User: How does this 70-residue minibinder sit on its target, a CATRA-associated small protein domain-containing protein from Cryptosporangium?

Target: MPGSESVSTLPAHLVDEFRHVLADLSGRWLLPSADWEAVESWVGRGEDALRTGDRDEFTQVVRELAFYGSGRAVDASRGSREGPPPRLRERTRRIIHTLRPPAHDEPR

Starting design: SEEAAFIAEQIIRALRFNLTEIEQGGPKLSRRFRANLRKKREYLVENGLDESVEAFDELVREIAKAEAAQ

Predicted complex (target, then binder):
Amino acid sequence: MPGSESVSTLPAHLVDEFRHVLADLSGRWLLPSADWEAVESWVGRGEDALRTGDRDEFTQVVRELAFYGSGRAVDASRGSREGPPPRLRERTRRIIHTLRPPAHDEPR
Amino acid sequence: SEEAAFIAEQIIRALRFNLTEIEQGGPKLSRRFRANLRKKREYLVENGLDESVEAFDELVREIAKAEAAQ
Repeated sequence: MPGSESVSTLPAHLVDEFRHVLADLSGRWLLPSADWEAVESWVGRGEDALRTGDRDEFTQVVRELAFYGSGRAVDASRGSREGPPPRLRERTRRIIHTLRPPAHDEPR
Repeated sequence: SEEAAFIAEQIIRALRFNLTEIEQGGPKLSRRFRANLRKKREYLVENGLDESVEAFDELVREIAKAEAAQ
């Protein structure tokens, strides 16, 4: 019965943006360790919002992650910056694999 | 530089995402995001990213227009 598939009710452009941000986060972001704690919390809230189909919460998650990626990157140096913790990298990899964008043909 | 191009990409994508949400009736730019716009633009200018500065300025104008229409 398809009525409980909450992920299918979220707009594709939001899901695509979340997936894109996670890929950038995992491969290219450098942040202080305290910021990674906040980022991991937002990622978890994003997963919860995907599961429940909560568009407002999911939109907030994407906006908050985008702030860390774009806003924090242009600030003056704030001490040592590092890539994501290993657990977060693994988590984001799994989420990205699960969130395939809609496509006409798969063999791309 | 590759880092500057990447950061510019992130800046522009964030603005486009917010514009799309605002046009669909979503919330206006957050205070935190808005307060940071000056730094974002300064970064693009200092790194010689003229095309990104043009896109930035256009998107900011479009966002202001979309917010006013709400």

Model: Its first helix runs along a mostly helical surface, from target Trp29 to His13. The following loop meets target Arg63, and the second helix covers target Phe67 and Val74. All structures and binding outcomes here come from computation, not measurement.

User: Binder Arg13 pairs with target Glu17 and His20, and binder Arg32 with target Glu64 and Phe67. Does Arg13His plus Arg32His make the binder less sticky?

Model: Yes, far less, by prediction. No reliable bound arrangement emerges. Histidine probably lacks the reach and charge, though either mutation could be responsible.

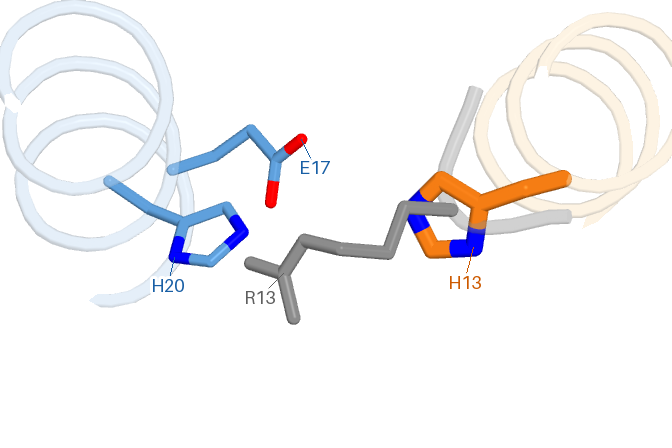
Arg13His near target Glu17 and His20, with the old side chain gray, the new one orange and target residues blue. Dashes in these pictures mark polar contacts in a single prediction; only those that persist from model to model count as bonds in the text.

User: Binder Gln10 rests against target Ser70. Does Gln10Glu hold on as well?

Model: No, its predicted hold is weaker. Glutamate keeps that contact but brings negative charge near target Asp24, which probably repels it.

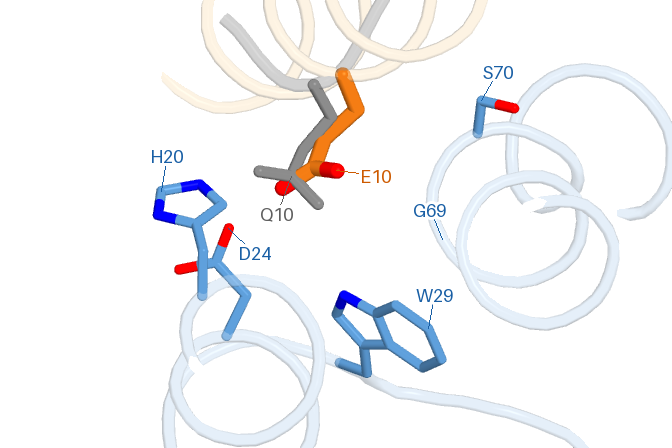
Gln10Glu near target Asp24, Trp29 and Ser70.

User: Binder Phe6 lies against target Asp24, Arg28 and Trp29. Does Phe6Gln enhance binding?

Model: No, predicted binding is greatly diminished. Glutamine hydrogen-bonds to target Arg28, apparently a poor substitute for the ring's packing.

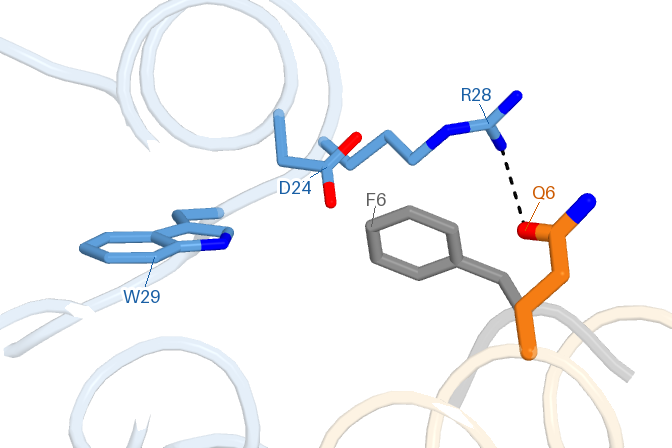
Phe6Gln beside target Asp24, Arg28 and Trp29.

User: Binder Lys65, in the third helix, has no lasting target contact. Weaker or stronger with Lys65Arg?

Model: Neither, in the model. Arginine also stays clear of the target, and the starting design remains the baseline.

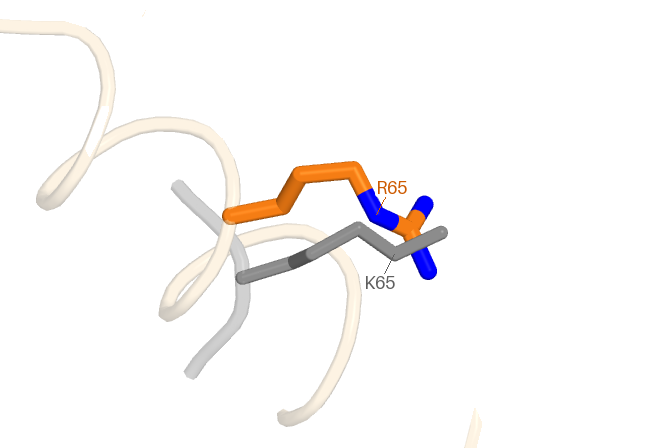
Lys65Arg, with no target residue close enough to draw.

User: Binder Lys40, in the second helix, touches target Ser70. Would binding suffer with Lys40Arg?

Model: No, it is predicted to improve, making this mutant the baseline. Arginine hydrogen-bonds to target Ser70 and the Phe67 backbone, and lies against target Phe67 and Val74. Its broad tip, rich in hydrogen-bond donors, likely bridges this patch better.

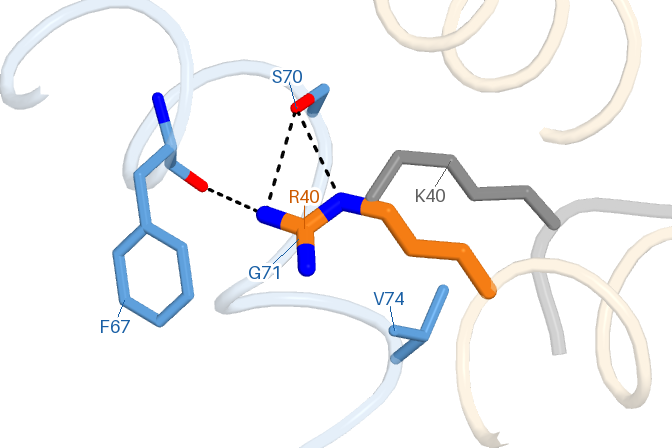
Lys40Arg among target Phe67, Ser70, Gly71 and Val74.

User: Binder Arg32 salt-bridges target Glu64 and leans on target Phe67. True or false: Arg32Lys changes binding very little.

Model: False; modelled binding deteriorates. Lysine keeps neither contact, suggesting that arginine's length and flat tip matter beyond charge.

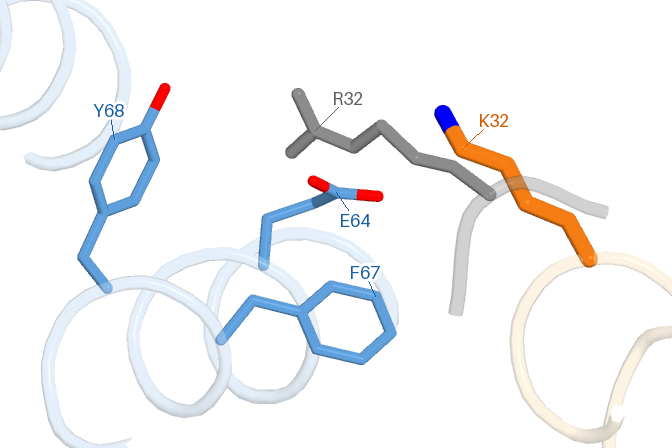
Arg32Lys near target Glu64, Phe67 and Tyr68.

User: In this baseline, binder Phe6 touches target Arg28 and Trp29, and binder Ile11 meets target Ser70. Is Phe6Gln plus Ile11Ser less sticky?

Model: Yes, much less, as computed. Glutamine loses target Trp29, and serine only grazes target Phe67 and Ser70. Phe6Gln was already damaging alone, so serine's share is unclear.

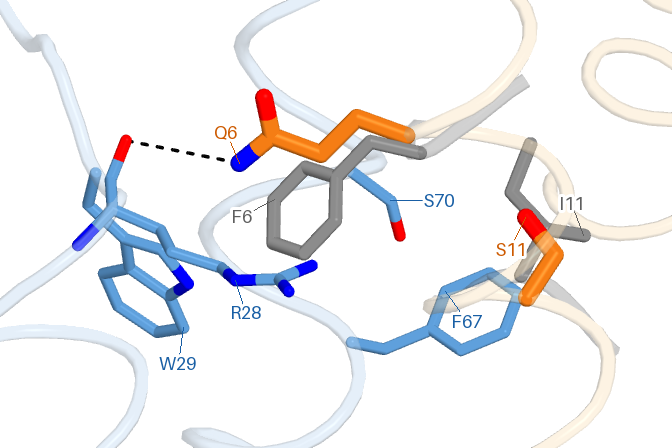
Phe6Gln and Ile11Ser with target Arg28, Trp29, Phe67 and Ser70.

User: Binder Arg13 engages target Glu17 and His20, while binder Gln24 hydrogen-bonds to target Arg55. Does Arg13Lys plus Gln24His hold on as well?

Model: No, the predicted hold is far weaker. Lysine switches to target Asp24, and histidine merely brushes target Arg55. Abandoning arginine's partners may be the cost, but the mutations aren't separated.

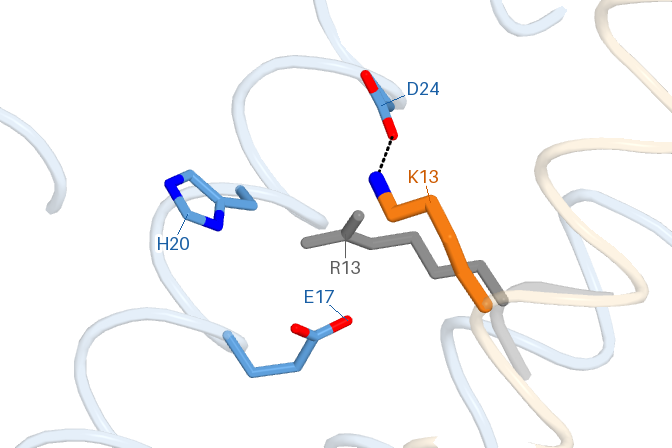
Arg13Lys near target Glu17, His20 and Asp24.

User: Binder Asn18 hydrogen-bonds to target Arg63, and binder Arg32 meets target Glu64 and Phe67. Does Asn18Val plus Arg32Phe enhance binding?

Model: No, computed binding falls sharply. Valine touches target Arg63 without the hydrogen bond, and phenylalanine finds no stable partner. Both polar losses may contribute.

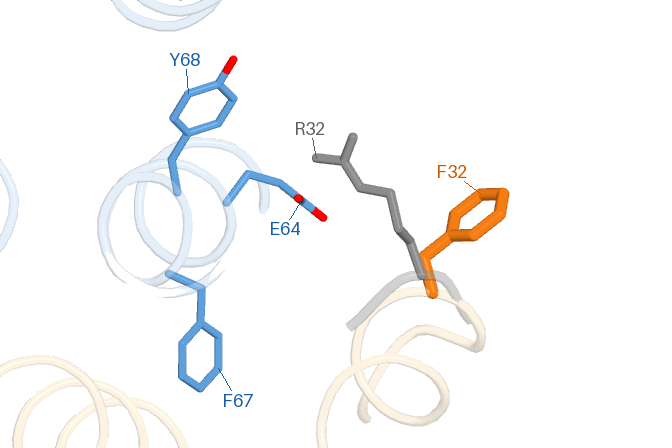
Arg32Phe near target Glu64, Phe67 and Tyr68.

User: Beside binder Asn18's bond to target Arg63, binder Ile22 skims that same arginine. Weaker or stronger with Asn18Glu plus Ile22Tyr?

Model: Weaker, the prediction says. Glutamate forms a salt bridge with target Arg63, but tyrosine makes no lasting contact, and binder Phe17, Asn36 and Arg40 each lose an interaction. The new charge pair may not repay that disturbance.

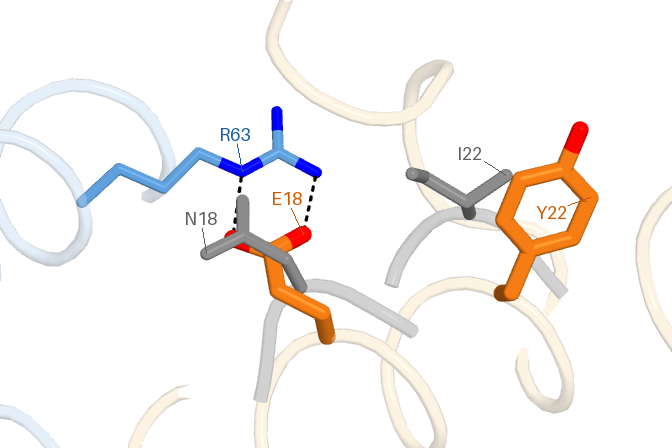
Asn18Glu and Ile22Tyr around target Arg63.

User: Binder Gln10 now hydrogen-bonds to target Asp24 and touches target Gly69 and Ser70. Would binding suffer with Gln10Lys?

Model: Yes, badly, in the model. Lysine salt-bridges target Asp24 but leaves target Gly69 and Ser70. With glutamate also unfavorable, the site seems to prefer a neutral side chain.

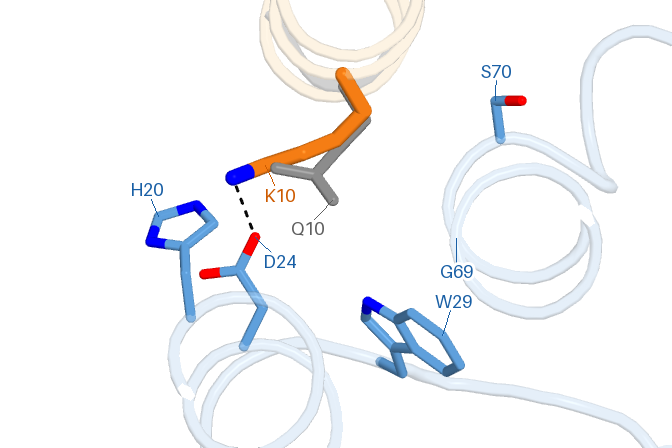
Gln10Lys near target Asp24, Gly69 and Ser70.

User: Binder Pro27, in the loop, hydrogen-bonds through its backbone to target Arg63. True or false: Pro27Gln changes binding very little.

Model: False; predicted binding improves, and this becomes the baseline. The backbone bond persists, while binder Arg40 gains contact with target Gly71 and a salt bridge to target Asp75. A more flexible loop might help, but the local contacts don't explain the gain.

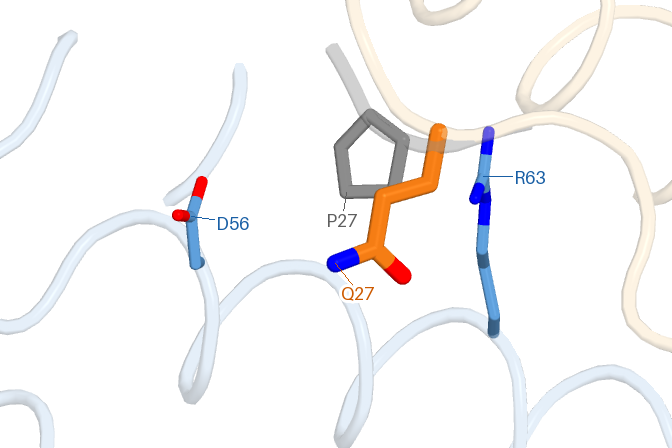
Pro27Gln near target Asp56 and Arg63.

User: Binder Gln10 now hydrogen-bonds to both target Asp24 and Trp29. Is Gln10Asn less sticky?

Model: Yes, far less, by prediction. Asparagine still touches target Gly69 and Ser70 but loses those bonds. Being neutral seems insufficient without glutamine's length.

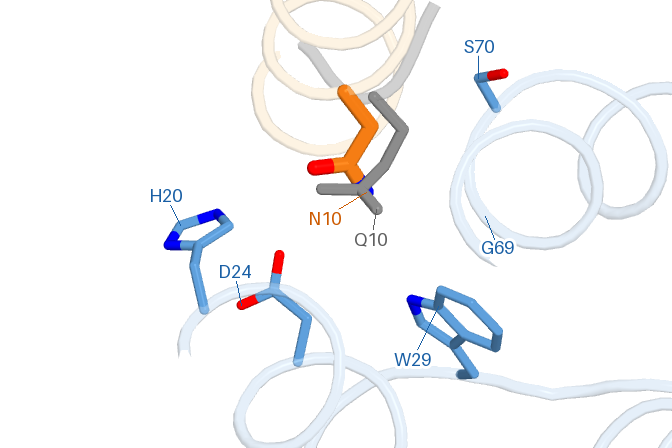
Gln10Asn near target Asp24, Trp29, Gly69 and Ser70.

User: Binder Glu2 grazes target Arg28, and binder Ala14 sits against target Ala66. Does Glu2Asp plus Ala14Lys hold on as well?

Model: No, its modelled hold is much weaker. Aspartate salt-bridges target Arg28 and lysine still meets target Ala66, but binder Gln10 and Ile11 lose contacts. Crowding by lysine is plausible, though not isolated.

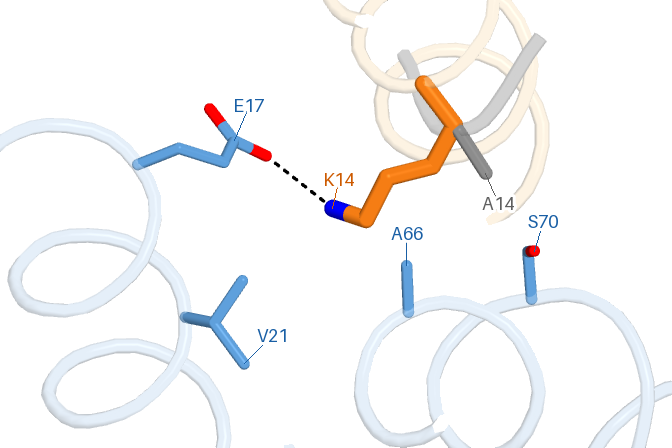
Ala14Lys among target Glu17, Val21, Ala66 and Ser70.

User: Binder Phe6 nestles against target Asp24, Arg28 and Trp29. Does Phe6Tyr enhance binding?

Model: No, predicted binding is greatly diminished. Tyrosine keeps the packing and hydrogen-bonds to target Asp24 and Trp29, while binder Gln10 loses its bond to that tryptophan. The hydroxyl may compete with Gln10 at a site better suited to a nonpolar ring.

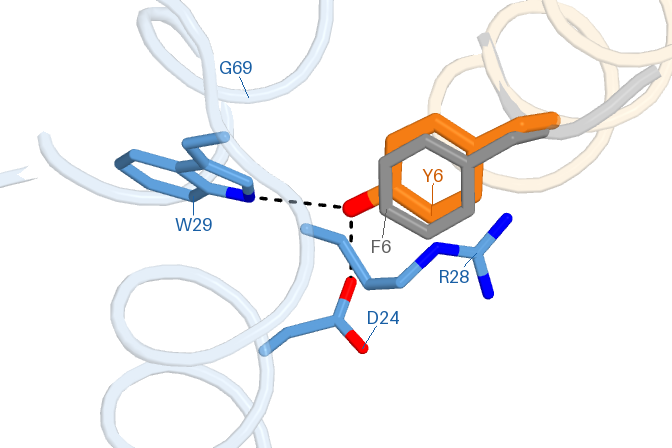
Phe6Tyr beside target Asp24, Arg28 and Trp29.

User: Binder Glu2 only brushes target Arg28, as binder Gln24 now does target His13 and Arg55. Weaker or stronger with Glu2Asp plus Gln24Lys?

Model: Stronger, as computed, so both enter the baseline. Aspartate salt-bridges target Arg28, lysine hydrogen-bonds to target His13, and binder Glu3 pairs with target Arg72, though binder Arg40 loses target Asp75. Securing both ends of the first helix may help, but neither mutation earns the credit alone.

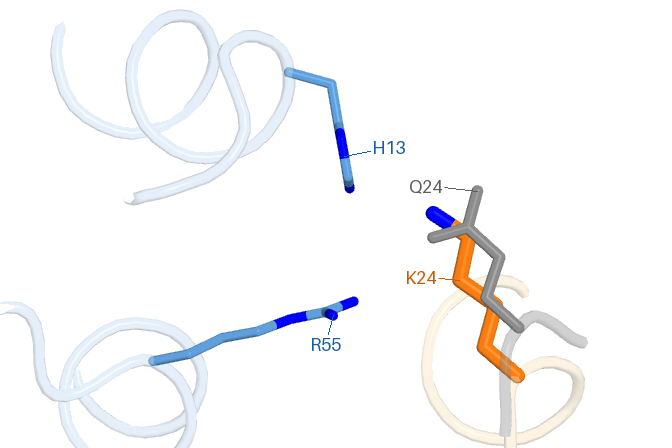
Gln24Lys near target His13 and Arg55.

User: Binder Arg13 still salt-bridges target Glu17 and hydrogen-bonds to target His20. Would binding suffer with Arg13Asp?

Model: Yes, severely, by prediction. Aspartate keeps no lasting contact, probably being too short and also repelled by target Glu17.

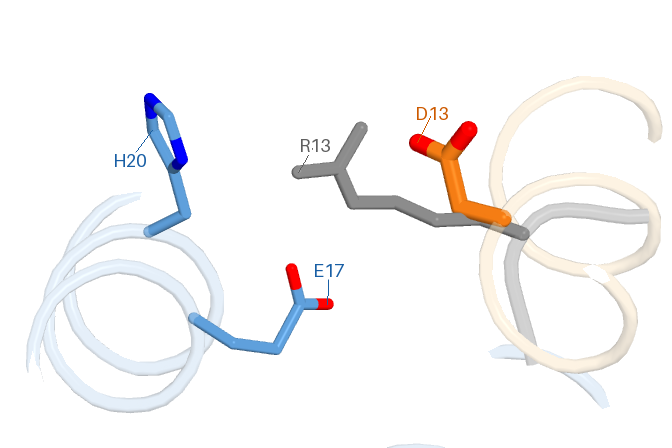
Arg13Asp near target Glu17 and His20.

User: Which design comes out best, and what does this target want?

Model: The best carries Lys40Arg, Pro27Gln, Glu2Asp and Gln24Lys. Its interface is confidently modelled, and its predicted binding is far better than the starting design's.

Final design: SDEAAFIAEQIIRALRFNLTEIEKGGQKLSRRFRANLRKRREYLVENGLDESVEAFDELVREIAKAEAAQ

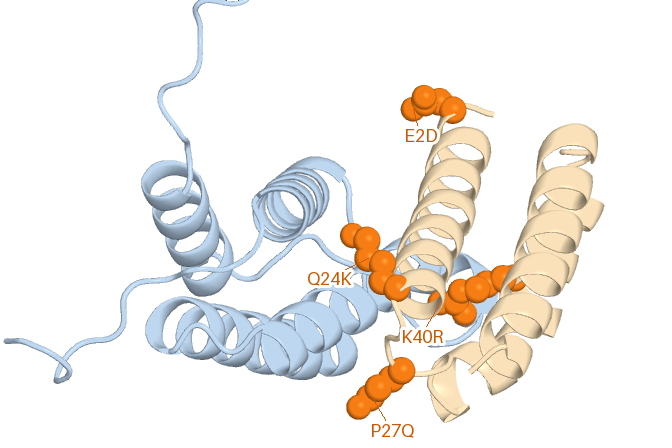
The final complex, with the target pale blue, the binder pale orange and the changed side chains as orange spheres.

The predictions favor a nonpolar ring at binder position 6 against target Arg28 and Trp29, with glutamine at 10 reaching target Asp24 and Trp29. They favor binder arginines at 13 for target Glu17 and His20, at 32 beside target Phe67, and at 40 across target Phe67, Ser70 and Val74.

Binder Phe17, never mutated, covers target Leu14 and Val62, while binder Asn18 and the loop backbone hold target Arg63. Glutamine is preferred to proline at binder 27, and Asp2 with Lys24 is favored as a pair.

The predictions argue against polar groups at binder 6, charge or shortening at 10, replacing those arginines even with lysine, and, less certainly, bulk at 14. A new salt bridge or hydrogen bond seems to be a poor trade when it displaces contacts that already fit.